User: One asparagine, on a helix of an archaeal PqqD family protein, is surrounded by the heavy-chain loops of my antibody Fv. How does the rest of the site look?

Target: MDIFPVRRQVEWTILESGFIEITLDKKLSKIEERVARIVGAPMFVRRPMDEMNSALWLLMDGTRNVREIIEEMDAQFDETISPVDERVSNSIAMFVEIGLVSLTAMKDDYDWDIGPSVI

Starting Fv: VH: QVQLVQSGAEVKKPGASVKVSCKGSGYTFIILFIHWVRQAPGQRLEWIGEILPVIDFTKYNQKFKGRVTLTVDISASTAYMELSSLRSEDTAVYYCARQSANFLQRLAIWGQGTLVTVSS VL: DVVMTQSPLSLPVTPGEPASISCRSSQSLLHSDGNNYLNWYLQKPGQSPQLLIYGASNRFSGVPDRFSGSGSGTDFTLKISRVEAEDVGVYYCMQYLQLPLTFGQGTKVEIK

Backbone model:
């Protein structure tokens, strides 16, 4: 069975470090939005990723099944992410749980923009 | 909240096989490891093996290699553990368990357990 | 296989008093990522095990703060600062640095 993780349409950039930064909507209520605008509080949160999750993020472009992703991560990180099967599968699950990644049953099965944001 | 629901108690004779089911739900069933653990009366917990359904990857405790088979029916969101050539010492409660998306939280969610009794 | 040894095996306690359970592994559980691969579980009478502490010292969601874990390498401790009646059951440590996953013998905590 082939499962192809793919990034959802979220705002993200590649930092000078090479690591990924994601911008997330705070999902404020109408009242909280109004208060945030009045006091100038941000309605978004920026979250940088570590080296492992940045590499994983880039691999989840809908062209690789989970086995292929695990193999590429193992080749890149070797012992620093051992046991690789568990670490990678858990990270993918975390991305799905927080709404940043979808699981699809076919290669390239999406119709949204998965690329980085233009600065 | 995700639950793991196991099949009911089984009574078997020595030499027979038993197949215990563990029904889960959602994406966590597909992309997270499912573990099997047993507990004989008065004994400590004993790990049987693990399966990662998405890549059909299995590992077994060598104590059980050759007698245990772990499988998954993804369309039914159900994992199975089959233990063959049963002996009286295989009498135990058999649990399925899975880990959460947090890598360090191994065996975080447990099924209710399935009693397998092997008697002549 | 990594051998896990718990002490004591039986621990009668008075409600409101502290309790301490020791777990020792036959080899270090400290991974190169800086984490100790040691979890604690409670199996209440008639129930499945439930996760209490993961990575030696982190409380699982919903676990009261009277439970705390400590230790590194080969020696680990679970403490209950004030035992309550609902805390009775068998406590197990488990290592997950290597396969097979292995558990301690269990420590039966009961009200005396």
């Amino acid at each position: 069975m082939d499962i192809f993780p793919v990034r959802r349409q979220v705002e993200w950039t590649i930092l000078e470090s090479g690591f990924i930064e994601i911008t997330l909507d705070k999902k404020l209520s109408k009242i909280e939005e109004r208060v945030a605008r009045i006091v100038g509080a941000p309605m978004f949160v920026r979250r940088p990723m570590d080296e492992m999750n940045s590499a994983l993020w880039l691999l989840m472009d809908g062209t690789r099944n989970v086995r292929e992703i695990i193999e590429e991560m193992d080749a890149q990180f070797d012992e620093t992410i051992s046991p690789v099967d568990e670490r990678v599968s858990n990270s993918i699950a975390m991305f799905v749980e927080i709404g940043l990644v979808s699981l699809t049953a076919m290669k390239d099965d999406y119709d949204w923009d998965i690329g980085p944001s233009v600065i | 909240q995700v639950q793991l629901v196991q099949s009911g108690a089984e009574v078997k004779k020595p030499g027979a096989s038993v197949k215990v089911s563990c029904k889960g739900s959602g994406y966590t069933f597909i992309i997270l490891f499912i573990h099997w653990v047993r507990q004989a009366p008065g004994q400590r917990l004993e790990w049987i093996g693990e399966i990662l359904p998405v890549i059909d990857f299995t590992k077994y405790n060598q104590k059980f290699k050759g007698r245990v088979t772990l499988t998954v029916d993804i369309s039914a969101s159900t994992a199975y553990m089959e233990l063959s050539s049963l002996r009286s010492e295989d009498t135990a409660v058999y649990y399925c368990a899975r880990q959460s998306a947090n890598f360090l939280q191994r065996l975080a969610i447990w099924g209710q357990g399935t009693l397998v009794t092997v008697s002549s | 296989d990594v051998v896990m040894t718990q002490s004591p095996l039986s621990l009668p306690v008075t409600p409101g008093e502290p309790a301490s359970i020791s777990c020792r592994s036959s080899q270090s559980l400290l991974h190169s990522d800086g984490n100790n691969y040691l979890n604690w579980y409670l199996q209440k009478p008639g129930q499945s095990p439930q996760l209490l502490i993961y990575g030696a010292s982190n409380r699982f969601s919903g676990v009261p703060d009277r439970f705390s874990g400590s230790g590194s390498g080969t020696d680990f401790t679970l403490k209950i600062s004030r035992v309550e009646a609902e805390d009775v059951g068998v406590y197990y440590c488990m290592q997950y640095l290597q396969l097979p996953l292995t558990f301690g013998q269990g420590t039966k905590v009961e009200i005396k």

Model: That is target Asn90, flanked by a hydrophobic patch (Ile92, Ala93, Val96, Leu103) and a charged stretch (Asp85, Glu86, Arg87). All structures and effects on binding here are computed, with nothing measured. Binder residues carry H: or L: for the heavy or light chain, target residues have no prefix, and numbering is sequential along each chain.

User: What does H:F57L do in the first trial?

Model: It is predicted to be beneficial and is carried forward. In CDR-H2, H:Phe57 only grazes Asp85, whereas leucine rests against it, and H:Lys59 gains a salt bridge to the same aspartate. The smaller side chain may allow a closer approach.

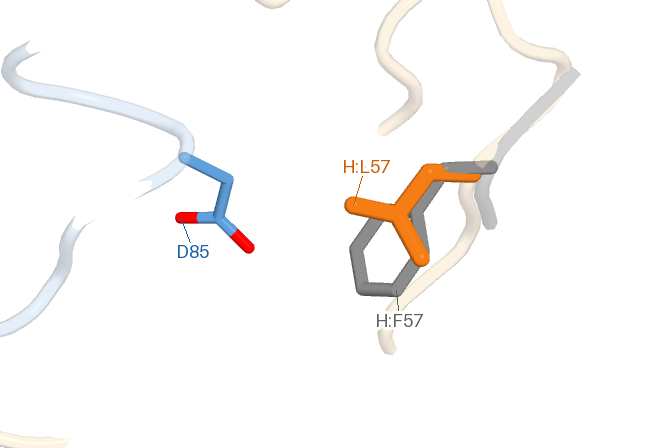
H:F57L beside Asp85, with the old side chain gray, the new one orange and target residues blue. Dashes in these pictures mark polar contacts in a single prediction; some don't hold up in repeat predictions, and the text doesn't count them.

User: What about H:Y27I, H:I31L and H:Q99N together?

Model: The combination is predicted to be beneficial and becomes the best design so far. In CDR-H1, H:Ile27 keeps the tyrosine's contact with Val96 but leaves Glu97, while H:Thr28 gains a hydrogen bond to Glu97 and packing against Ala93 and Val96. H:Leu31 retains Ile92 and Ala93, adding Leu103 and a backbone hydrogen bond to Ser89. In CDR-H3, H:Asn99 loses the glutamine's bond to Asn90. CDR-H1 seems better seated, but no single change can take the credit.

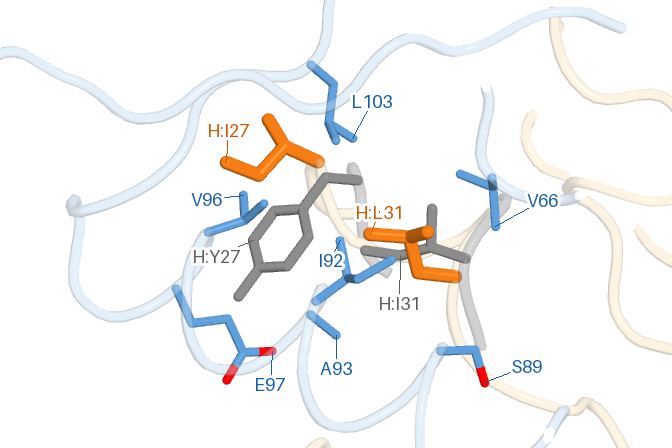
H:I31L and H:Y27I with Ser89, Ile92, Ala93, Val96, Glu97 and Leu103.

User: How does H:T28Y fare?

Model: It is predicted to be deleterious, so threonine stays. Tyrosine still touches Ala93 and Glu97 but loses Val96 and the hydrogen bond to Glu97. H:Ile27 gains Leu103 while H:Ile30 loses Ile3, suggesting that the bulky ring shifts the loop.

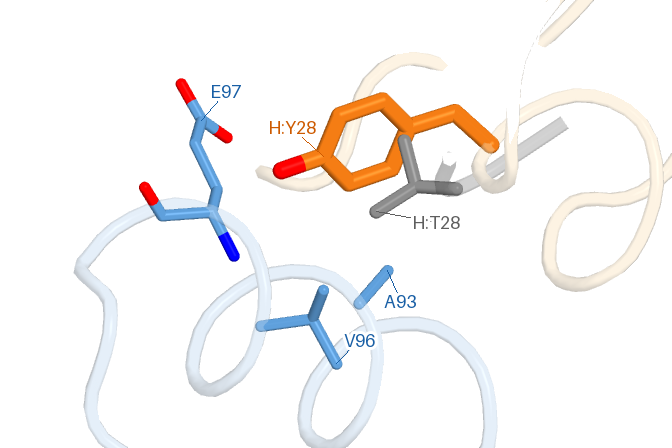
H:T28Y with Ala93, Val96 and Glu97.

User: And L:D33E, in the light chain?

Model: This change is predicted to be neutral, and aspartate remains. Either acid in CDR-L1 forms a salt bridge with Arg87, though glutamate loses the accompanying packing. Charge may matter more than length here.

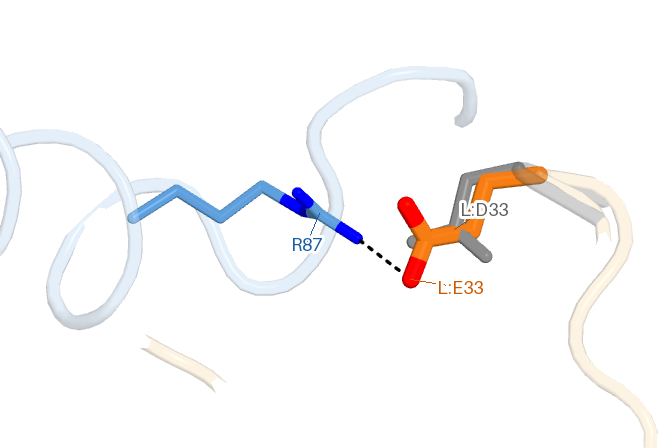
L:D33E beside Arg87.

User: What happens with H:A101R?

Model: A deleterious effect is predicted, so it is dropped. Like alanine, arginine at this CDR-H3 position touches Met94 and bonds to Asn90 through its backbone. It gains a salt bridge with Glu97 but gives up Ala93. The new charge pair apparently cannot pay for fitting a long side chain so near the helix.

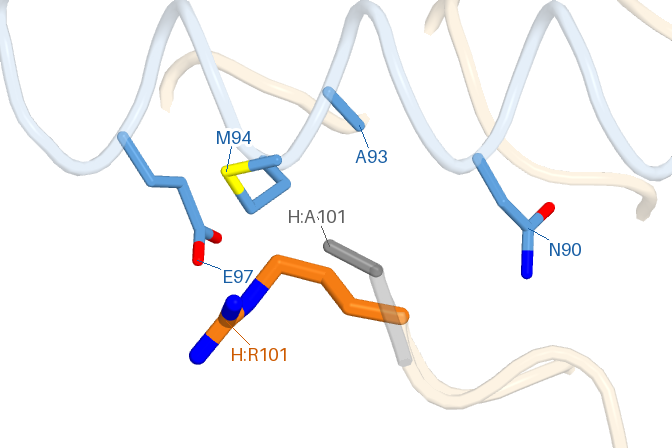
H:A101R with Asn90, Ala93, Met94 and Glu97.

User: What does H:L31H do?

Model: It is predicted to be strongly deleterious, and leucine stays. H:Leu31 lies against Ile92, Ala93 and Leu103, but with histidine the complex cannot be modelled reliably, leaving no new contacts to compare. A polar ring plausibly suits this hydrophobic patch poorly.

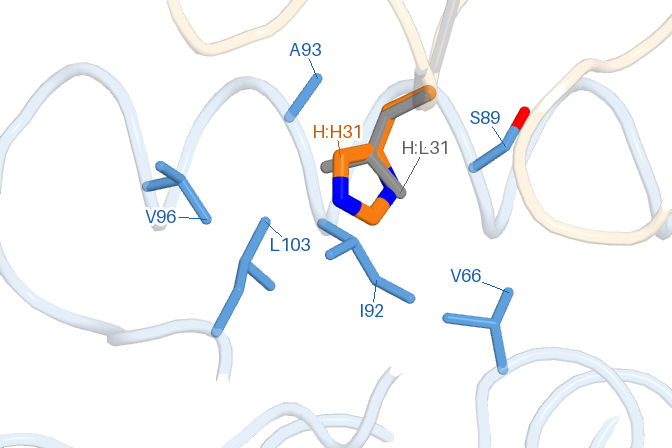
H:L31H with Ser89, Ile92, Ala93 and Leu103.

User: How about L:S32R?

Model: The prediction is neutral, so it is not adopted. Serine has no lasting target contact in this model, while arginine reaches Glu79 without forming a salt bridge. That extra touch seems to add little.

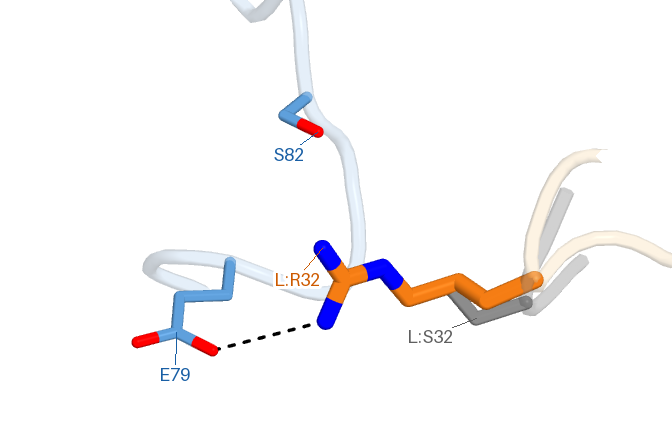
L:S32R with Glu79 and Ser82.

User: What if H:L32D, H:L52Y and L:S32A come together?

Model: This trial is predicted to be strongly deleterious, and none is kept. H:Leu32 covers Asn90 and Ala93, contacts that aspartate abandons, and H:Ala101 also loses Ala93. H:Tyr52 adds a hydrogen bond to the existing contact with Ser89, and L:Ala32 picks up Glu79. Putting a charge in place of hydrophobic packing is a likely cost, though the trial does not isolate it.

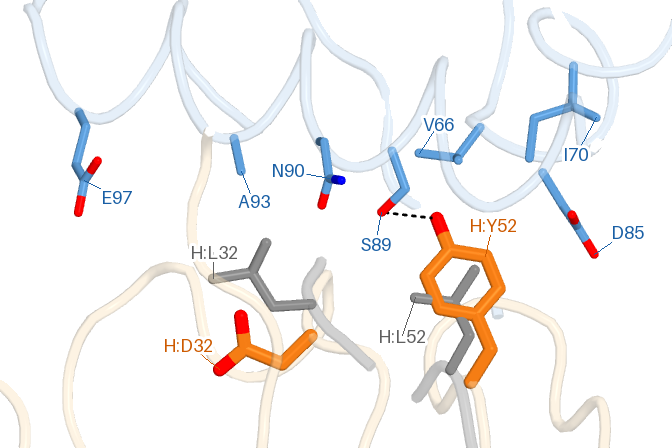
H:L52Y and H:L32D with Asp85, Ser89, Asn90 and Ala93.

User: And H:L31I with H:A101G and L:H31D?

Model: Together they are predicted to be strongly deleterious, leaving the best design so far unchanged. H:Ile31 keeps the hydrophobic contacts but loses the backbone bond to Ser89. H:Gly101 loses alanine's packing, and both it and H:Ser100 lose their backbone bonds to Asn90. L:Asp31 lacks the histidine's hydrogen bond to the Ser82 backbone. With losses in three loops, the blame cannot be assigned to one.

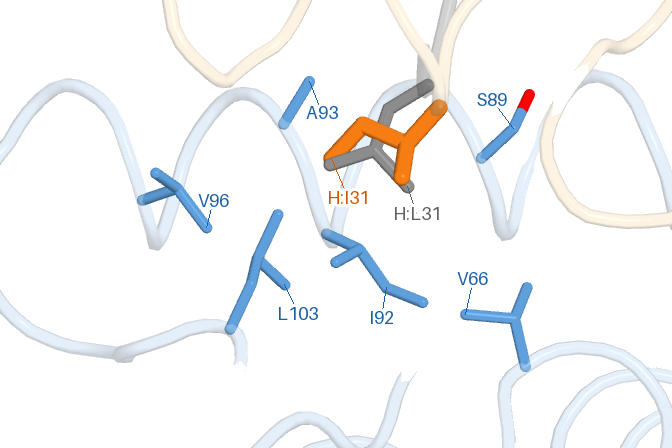
H:L31I with Ser89, Ile92, Ala93 and Leu103.

User: What comes of H:F33V?

Model: It is predicted to be beneficial and joins the best design so far. Phenylalanine at this CDR-H1 position touches Asp85 and Glu86, and valine only Glu86. However, H:Leu52 now meets Asp85, H:Ile55 meets Ile70, and H:Lys59 forms a salt bridge with Glu86. Removing the ring may let CDR-H2 settle closer.

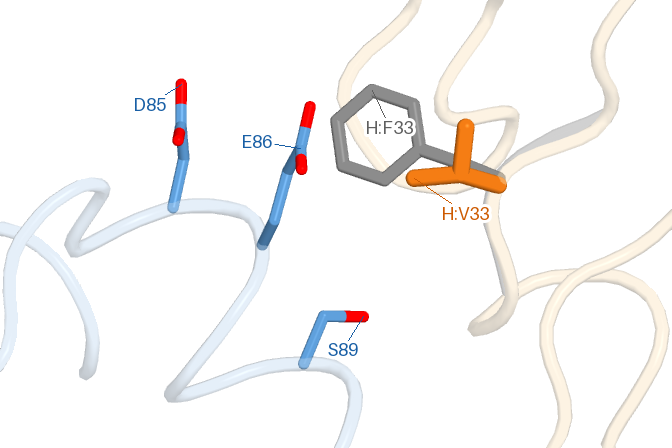
H:F33V with Asp85, Glu86 and Ser89.

User: How does L:S32Y compare?

Model: Tyrosine is predicted to be neutral, so serine stays. In the current design, L:Ser32 hydrogen-bonds to the Glu79 backbone. The ring replaces that bond with packing against the same residue, apparently an even trade.

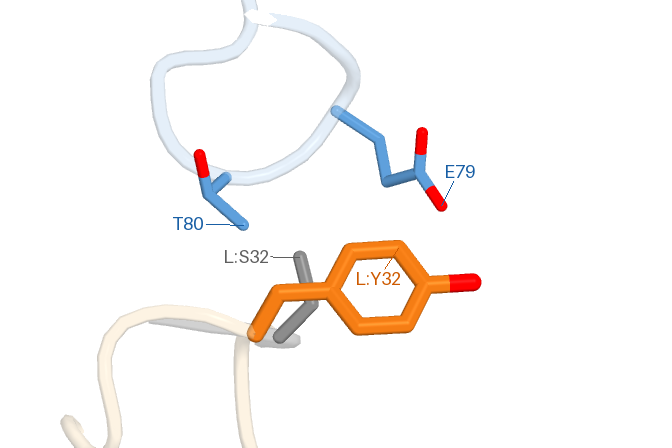
L:S32Y with Glu79 and Thr80.

User: What about H:L31V?

Model: That change is predicted to be deleterious and is set aside. Valine preserves the backbone bond to Ser89 and the contact with Ala93, but loses Ile92 and Leu103. It is probably too short to span the patch.

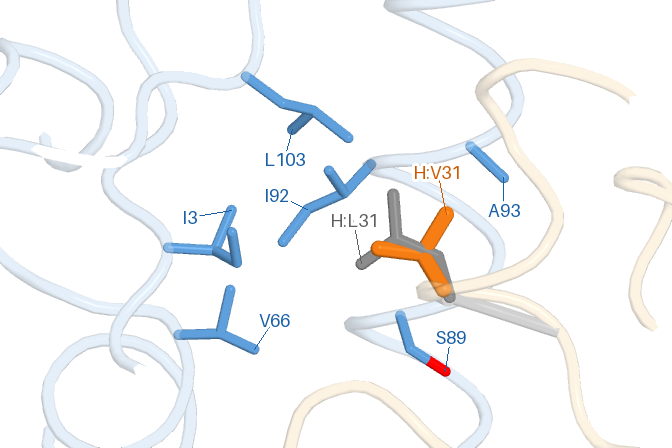
H:L31V with Ser89, Ile92, Ala93 and Leu103.

User: And H:L57I?

Model: A neutral effect is predicted, and leucine is retained. Isoleucine only brushes Asp85, where leucine sits firmly. The earlier gain over phenylalanine may therefore owe more to shedding bulk than to this contact.

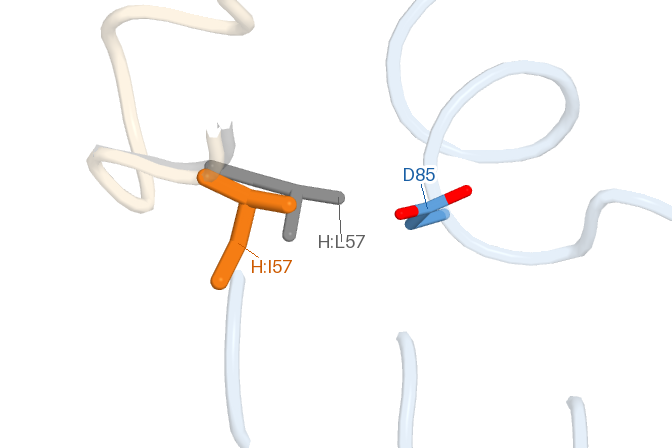
H:L57I beside Asp85.

User: What does H:L31I do alone?

Model: It is predicted to be deleterious, so leucine stays. Isoleucine keeps the Ser89 bond, Ile92 and Ala93, and adds packing against Ser89, but misses Leu103. Since it does reach Leu103 in the earlier combination, that loss may not be the whole explanation. Branching next to the backbone, shared with valine, may fit less well.

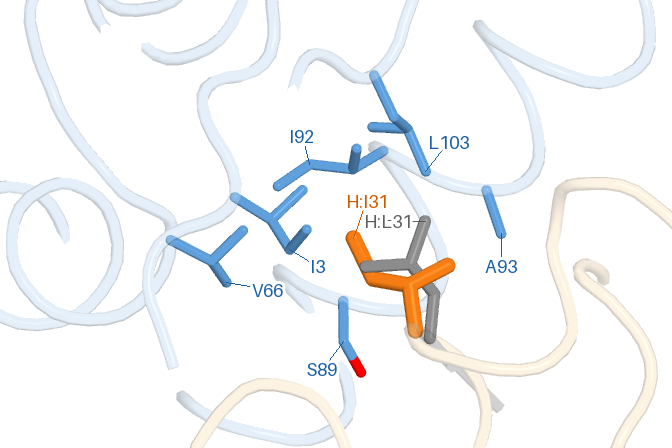
H:L31I with Val66, Ser89, Ile92, Ala93 and Leu103.

User: And H:A101G alone?

Model: Glycine is predicted to be neutral and is not carried forward. Its backbone still bonds to Asn90, but packing against Ala93 and Met94 disappears, as does the bond from H:Ser100 to Asn90. The contacts do not explain why these losses are tolerated.

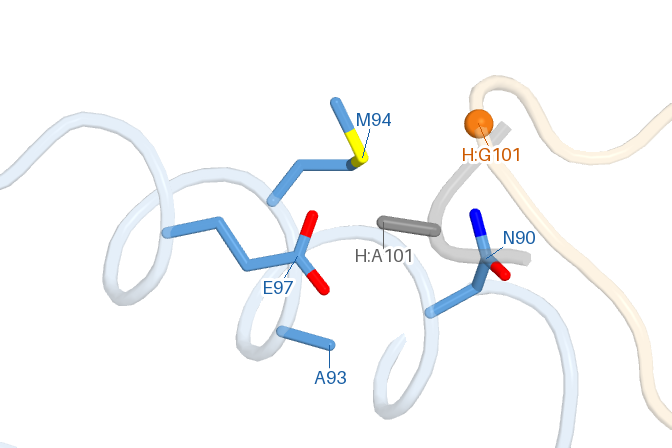
H:A101G with Asn90, Ala93, Met94 and Glu97.

User: What is the effect of H:S100R?

Model: It is predicted to be neutral, and serine remains. Both residues bond to Asn90 through the backbone, which probably makes the side chain less important.

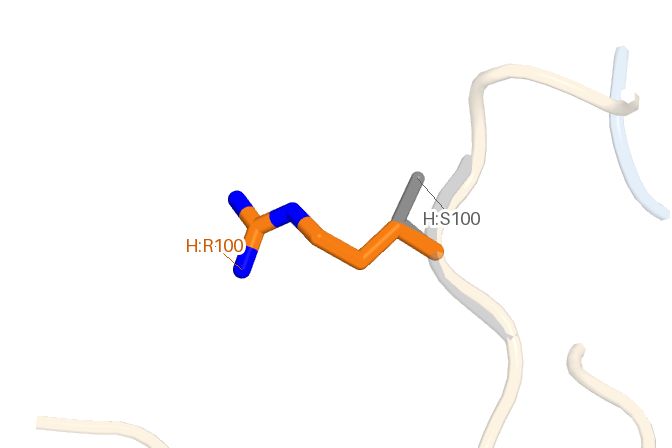
H:S100R, with no target residue near enough to be drawn.

User: Which design is best overall?

Model: The one carrying H:Y27I, H:I31L, H:F33V, H:F57L and H:Q99N is predicted to be far better than the start, with a confidently modelled interface.

Its sequence: VH: QVQLVQSGAEVKKPGASVKVSCKGSGITFILLVIHWVRQAPGQRLEWIGEILPVIDLTKYNQKFKGRVTLTVDISASTAYMELSSLRSEDTAVYYCARNSANFLQRLAIWGQGTLVTVSS VL: DVVMTQSPLSLPVTPGEPASISCRSSQSLLHSDGNNYLNWYLQKPGQSPQLLIYGASNRFSGVPDRFSGSGSGTDFTLKISRVEAEDVGVYYCMQYLQLPLTFGQGTKVEIK

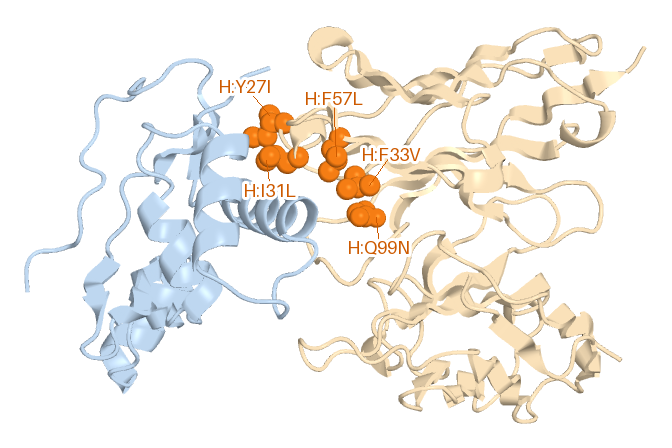
The final complex, with the target pale blue, the binder pale orange and side chains that differ from the start as orange spheres.

User: What does this target want from a binder?

Model: The predictions favor modestly sized side chains along the Asn90 helix. The clearest preferences are H:Leu31 against Ile92, Ala93 and Leu103, and the small, polar H:Thr28 bonding to Glu97. H:Leu32 covers Asn90 and Ala93, though its only replacement comes in a combination. CDR-H3 holds Asn90 through its backbone, with alanine or glycine acceptable at H:101.

Near Asp85 and Glu86, the predictions favor aliphatic H:Val33 and H:Leu57 over phenylalanines. H:Lys59 and H:Arg106 pair with Glu86, and either acid at L:33 pairs with Arg87. L:Ser32 and H:Ser100 tolerate the larger residues tried, without predicted gain.

The changes to avoid, by these predictions, are tyrosine at H:28, arginine at H:101, histidine or beta-branched residues at H:31 and, less certainly, aspartate at H:32 or L:31.